Mutating a minibinder against a GNAT acetyltransferase

The target is an acetyltransferase (GNAT) domain-containing protein from Bacillaceae.

Target sequence: MKTTTEVNFTKVTEQQQGAAKDIILEGFKEYFGFIDHTMNPDLNNIYRHYNMNGNAFYVGEIEDWIICTGAITKESESTARIERMSVKKEYRRQGIAQKMLFHLEKQAGKMGYSKIVMETNKEWPSAINLYNTNGYTPFKRDSQRIHMLKEL

Starting binder sequence: GPITAGKRKFADMLRRDVRDALEEDPGSEDLRALYDLLERTLADSSAALFAQLGKFADTPDFMRMMSSPRFG

The predicted pose of the binder on its target:
Amino acid sequence: MKTTTEVNFTKVTEQQQGAAKDIILEGFKEYFGFIDHTMNPDLNNIYRHYNMNGNAFYVGEIEDWIICTGAITKESESTARIERMSVKKEYRRQGIAQKMLFHLEKQAGKMGYSKIVMETNKEWPSAINLYNTNGYTPFKRDSQRIHMLKEL
Amino acid sequence: GPITAGKRKFADMLRRDVRDALEEDPGSEDLRALYDLLERTLADSSAALFAQLGKFADTPDFMRMMSSPRFG
């Protein structure tokens, strides 16, 4: 039997950046009821922004369909930031975000980082639980965000 | 014209993020200007003022503040 449900994680191509943007903006539309095209300038050219040194943007694919995203940006020489984690609505709660997270951690290590940071909204308990159960610990809280880290 | 409920939610959320960032960097002129614009946008419920928020998208202080995923 083929592993047709297997998710393949690859660096985003220039051709794929539109589909990746759409997945992220679908989440924005779900939360806000509209899409803002101005205050997320990295989404206006994902390929260029994440080809900068120390950055990387990954997509997850099932049979050539892009169903999730995740990105690494350079916070410092030793610290990576994870951002733009998203899973297409129909594929959520199937462990895909966790698989993307593992992929990003492996890639960050290969890129020379020894620590990962990120932040997530206090109102998103499933995201908080994902990071907590994968070895991330809080180090700072602000009015809306929990900032978390993991040593690699 | 007035802003929609979704845009009000976005502006209110952004205002809180900017306020937190200003507590950590009180000298940021760009973040202070953005905060003032957000305050006026919300007080006046102004679509015209909301549309001006994009002027801050490329500022270094804003980019640093907006490093996290909003939708994951």
């Amino acid at each position: 039997m083929k592993t047709t449900t297997e998710v393949n994680f690859t660096k985003v191509t220039e051709q794929q950046q539109g589909a990746a943007k759409d997945i992220i903006l679908e989440g924005f539309k779900e939360y806000f009821g509209f899409i803002d095209h101005t205050m997320n300038p990295d989404l206006n050219n994902i390929y260029r922004h994440y080809n900068m040194n120390g950055n990387a943007f990954y997509v997850g694919e099932i049979e050539d369909w892009i169903i999730c995203t995740g990105a690494i940006t350079k916070e410092s020489e030793s610290t990576a930031r994870i951002e733009r984690m998203s899973v297409k609505k129909e594929y959520r709660r199937q462990g895909i975000a966790q698989k993307m997270l593992f992929h990003l951690e492996k890639q960050a290590g290969k890129m020379g980082y020894s620590k990962i940071v990120m932040e997530t909204n206090k109102e998103w308990p499933s995201a908080i639980n994902l990071y907590n159960t994968n070895g991330y610990t809080p180090f700072k809280r602000d009015s809306q965000r929990i900032h978390m880290l993991k040593e690699l | 014209g007035p802003i929609t409920a979704g845009k009000r939610k976005f502006a209110d959320m952004l205002r809180r993020d900017v306020r937190d960032a200003l507590e950590e960097d009180p000298g940021s002129e760009d973040l202070r200007a953005l905060y003032d614009l957000l305050e006026r946008t919300l007080a006046d419920s102004s679509a015209a003022l909301f549309a001006q928020l994009g002027k801050f998208a490329d500022t270094p202080d804003f980019m640093r503040m907006m490093s996290s995923p909003r939708f994951g």

All structures and binding outcomes here are computed predictions, not laboratory measurements.

Problem: How does the binder fare with E24S in its first helix?

Solution: The calculation strongly disfavors it. E24 forms a salt bridge with target K140, whereas the serine design cannot be placed reliably on the target. Serine is probably too short to reach the lysine, and it lacks the complementary charge.

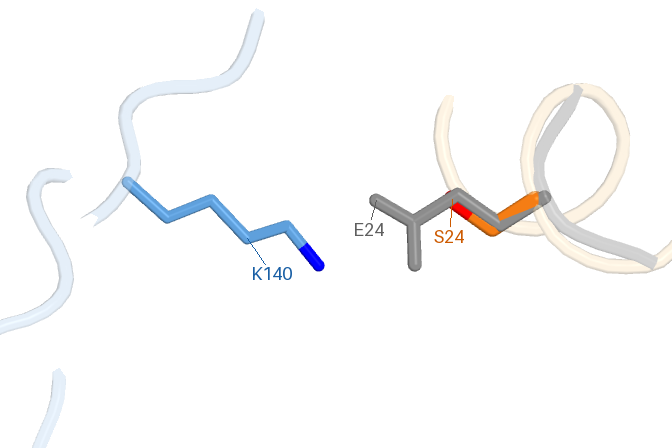
E24S near target K140, overlaid on the baseline pose, with the old side chain gray, the new one orange and target residues blue. Throughout, dashed lines are the polar contacts of just the one model drawn; only those that persist from model to model count as bonds in the text.

Problem: What does G72L do at the binder's C-terminus?

Solution: It brings a predicted gain and becomes the baseline. Glycine shares a backbone hydrogen bond with target M85, while leucine has no consistent partner in this design, so the contacts leave the gain unexplained.

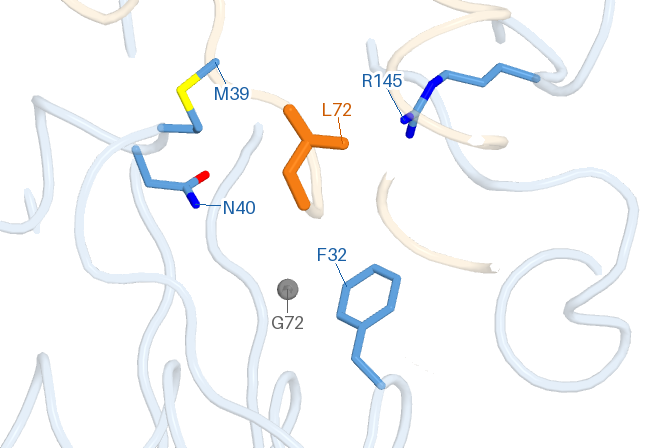
G72L with target F32, M39, N40 and R145, the old binder overlaid on the new pose.

Problem: K9R keeps a positive charge in helix 1. What follows?

Solution: A large predicted loss. Binder K9 lies against target Y31 and F32 and hydrogen-bonds to the Y31 backbone. With arginine, no convincing binding mode emerges. Its guanidinium group may suit this spot poorly despite the shared charge.

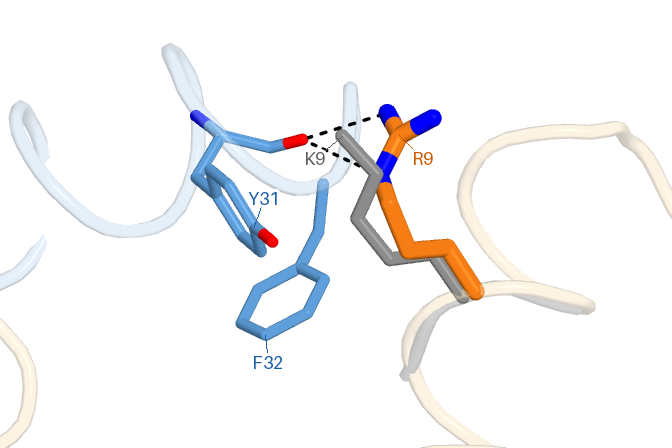
K9R beside target Y31 and F32.

Problem: What about F10S, one residue along?

Solution: It is heavily disfavored. Binder F10 rests on target F32, F34, D36 and M39, and the mutant's placement is uncertain. A small polar serine presumably cannot cover this mostly hydrophobic patch.

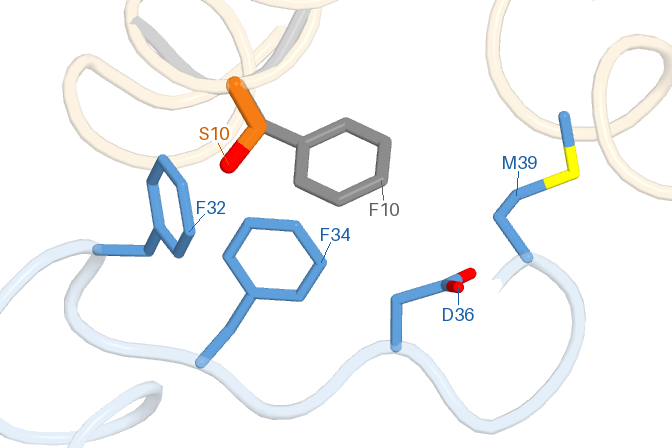
F10S overlaid on the baseline pose, with target F32, F34, D36 and M39.

Problem: How does A57L in helix 3 compare with the baseline?

Solution: It gives a predicted loss. Alanine touches target M39, and leucine reaches T38 and P41 as well. The binder shifts, gaining hydrogen bonds to target E83 and R84 while its S68 loses hold of target R81. The extra bulk may force a poorer overall fit.

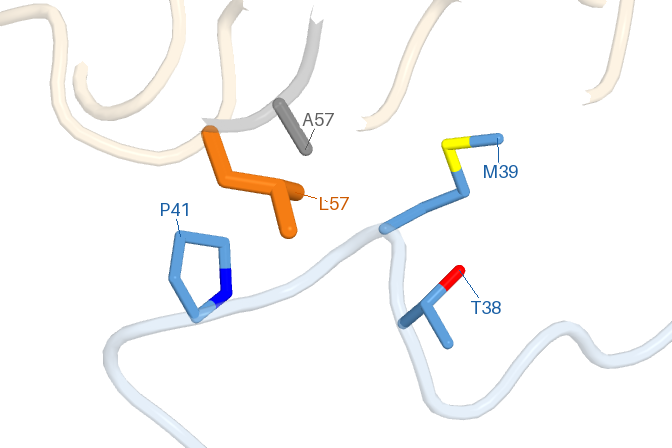
A57L with target T38, M39 and P41.

Problem: What happens at the end of the chain with L72R?

Solution: The predicted loss is large. Binder L72 has no persistent target contact to lose, yet the arginine design finds no dependable pose. The contacts offer no reason, though a long, charged side chain may be hard to accommodate here.

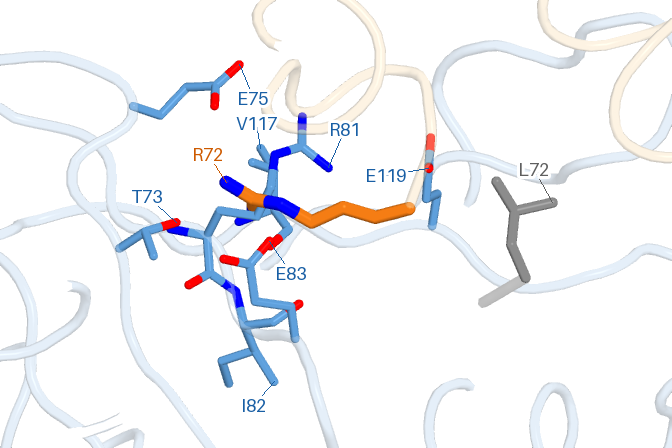
L72R overlaid on the baseline pose, with target residues including E75, R81, E83 and E119.

Problem: D58H alters the loop after helix 3. Which way does it go?

Solution: The calculation strongly favors it, and it joins G72L in the baseline. Aspartate has no stable partner, whereas histidine sits against target P41. The pose moves, bringing binder D17, D20 and F50 against target R145, S143 and M39 respectively, and parting binder S68 from target R81. Both the ring's contact with proline and the new seating may contribute.

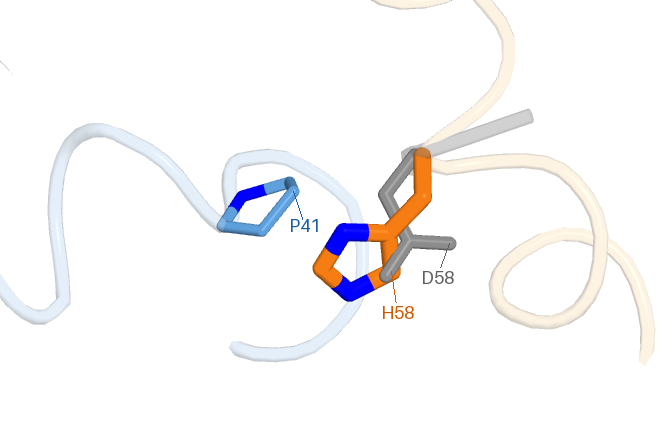
D58H beside target P41, the old binder overlaid on the new pose.

Problem: What comes of P69L in the binder's tail?

Solution: A predicted gain, making the baseline G72L/D58H/P69L. Proline contacts target M85 and Y131, and its backbone hydrogen-bonds to T120. Leucine instead meets target F28 and W124. Binder R70 leaves target W124 and the like-charged R145 for M85 and Y131, while binder F71 gains a backbone hydrogen bond with target M85. Removing proline's constraint plausibly lets the tail settle with leucine against aromatic rings.

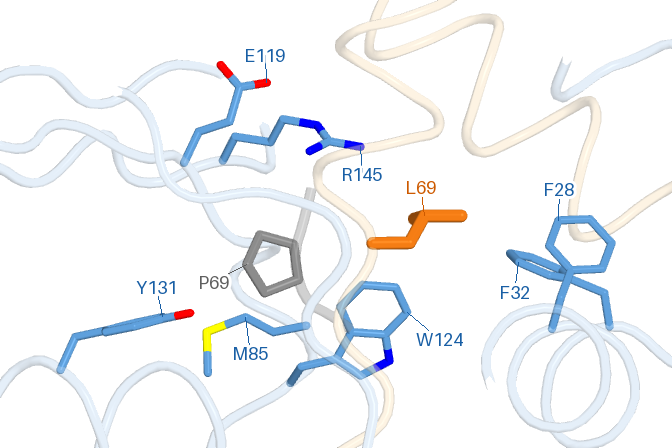
P69L with target residues including F28, M85, W124 and Y131.

Problem: How does M66Q in helix 4 fare?

Solution: It is disfavored. Methionine leans on target F28, with a backbone hydrogen bond to R84. Glutamine hydrogen-bonds to target N40 and the M39 backbone instead, and binder D17, F50 and R64 lose some packing. The new polar bonds apparently do not repay those losses.

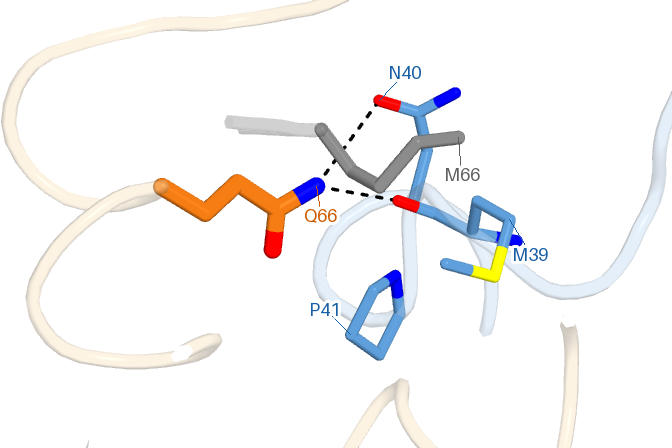
M66Q with target M39, N40 and P41, the old binder overlaid on the new pose.

Problem: Back in helix 1, what does F10M do?

Solution: The prediction is about level, so F10 stays. Methionine keeps the ring's contacts with target F28, F32 and F34, though not M39. Together with F10S, this suggests that the position needs hydrophobic bulk more than aromaticity.

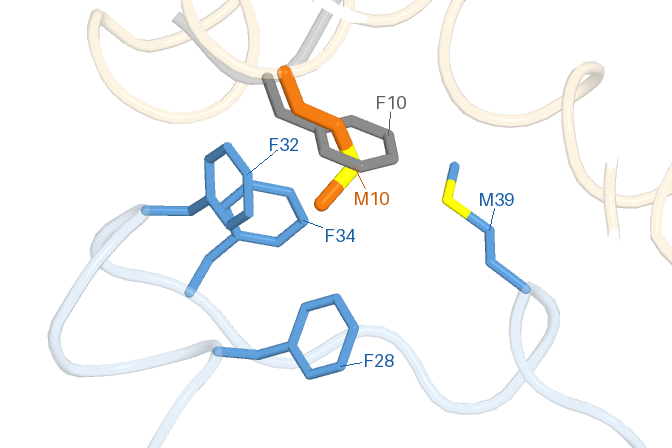
F10M among target F28, F32, F34 and M39.

Problem: And K9Y next door?

Solution: It is roughly neutral in the calculation, and K9 remains. Tyrosine gives up lysine's contacts with target Y31, keeps F32 and hydrogen-bonds to E123. A positive charge thus seems dispensable, and size alone cannot explain the K9R result. Shape and hydrogen-bond geometry may matter more.

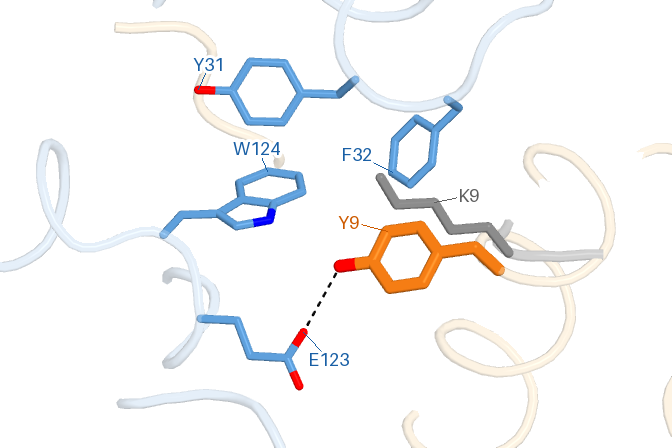
K9Y with target Y31, F32, E123 and W124.

Problem: What is the effect of F50D in helix 3?

Solution: The design shows a predicted loss. Phenylalanine covers target F34 and M39, while aspartate ends up beside target D36. Trading hydrophobic packing for two neighboring negative charges is the likely cost.

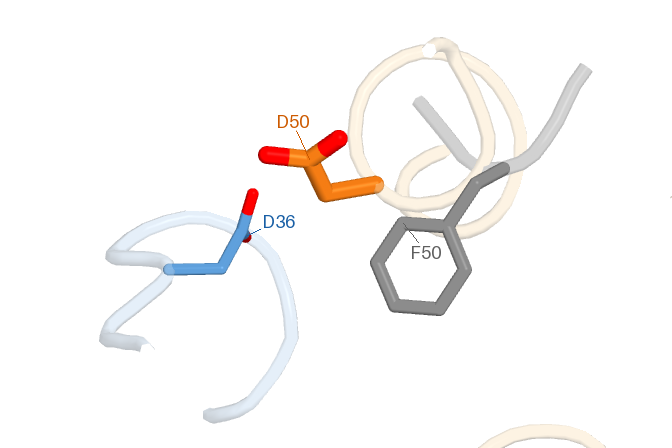
F50D beside target D36, the old binder overlaid on the new pose.

Problem: Where does R64P, in helix 4, rank?

Solution: It is strongly disfavored. Arginine lies along target R81 and E119, forming a salt bridge with E119 despite the positive R81 nearby. Proline offers only a backbone hydrogen bond to target R145. Besides losing the bridge, it may distort the helix, since it has no amide hydrogen to donate.

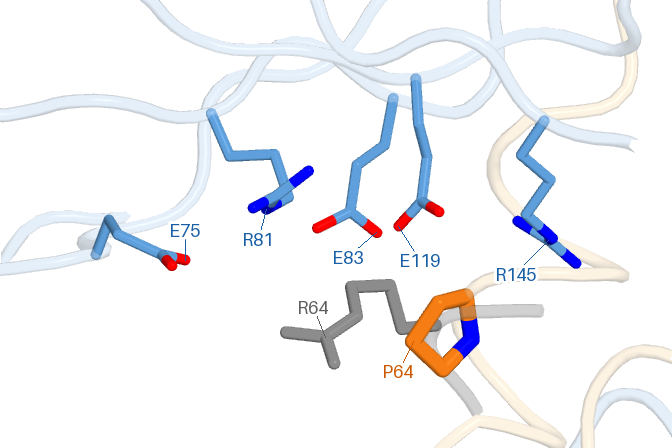
R64P with target E75, R81, E83, E119 and R145.

Problem: Returning to helix 3, what follows from F50L?

Solution: There is little predicted change, and F50 is kept. Leucine still touches target F34 but no longer M39. Set beside F50D, this implies that a nonpolar contact with F34 is enough.

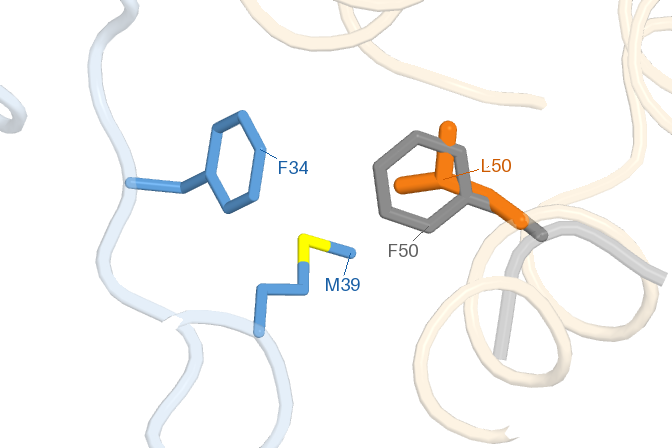
F50L with target F34 and M39.

Problem: D20Q removes a charge from helix 1. What results?

Solution: The calculation has no real preference, so D20 stays. Both side chains touch target D142 and hydrogen-bond to S143, including its backbone. Glutamine removes the like-charge pairing with D142, which apparently costs little.

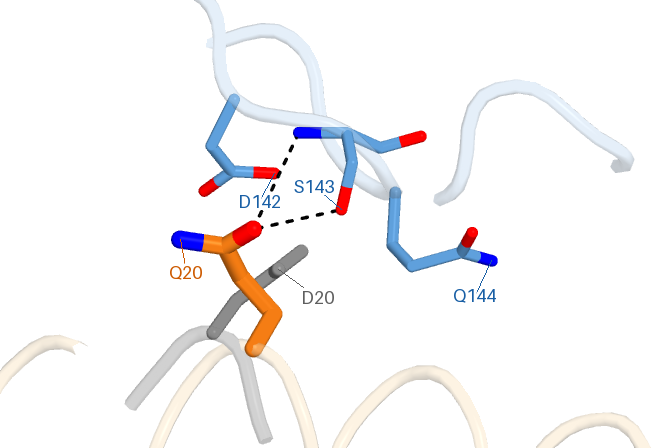
D20Q with target D142, S143 and Q144.

Problem: How does S67N in helix 4 compare?

Solution: It is a predicted near tie, leaving the baseline unchanged. Both residues contact target E83 and R84 and pair with the R84 backbone. Asparagine swaps serine's hydrogen bond to E83 for one to R84, while binder M66 loses its bond to R84. These exchanges seem to balance.

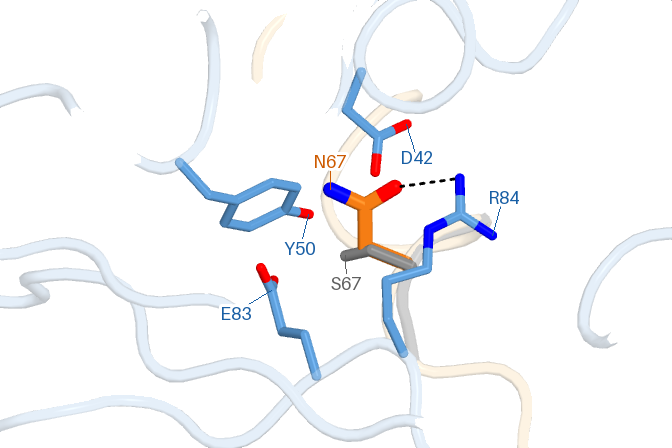
S67N with target D42, Y50, E83 and R84.

The best design overall is G72L/D58H/P69L, a large predicted gain over the start.

Final binder sequence: GPITAGKRKFADMLRRDVRDALEEDPGSEDLRALYDLLERTLADSSAALFAQLGKFAHTPDFMRMMSSLRFL

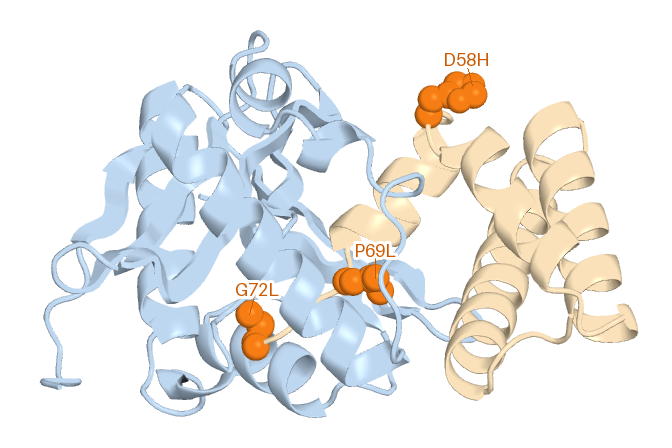
The final complex, with the target pale blue, the binder pale orange and the side chains of G72L/D58H/P69L as orange spheres.

The predictions favor a binder that covers target F28, F32, F34 and M39 with sizable nonpolar side chains: phenylalanine or methionine at binder position 10, phenylalanine or leucine at 50, and methionine at 66. Near target P41, they prefer a small alanine at binder position 57 and histidine at 58, although the histidine's direct contact does not persist in the final model. They also favor leucines in the tail, where binder L69 meets target F28 and W124, and binder L72 ultimately rests on target M85, S86, A97 and A127.

Around this hydrophobic core, the predictions favor keeping the salt bridges from binder E24 to target K140 and from binder R64 to target E119. Hydrogen-bonding positions on the binder allow some choice: lysine or tyrosine at 9, aspartate or glutamine at 20, and serine or asparagine at 67. The calculation disfavors the polar replacements tried at 10, 50 and 66, arginine at 9 or 72, serine at 24, leucine at 57 and proline at 64.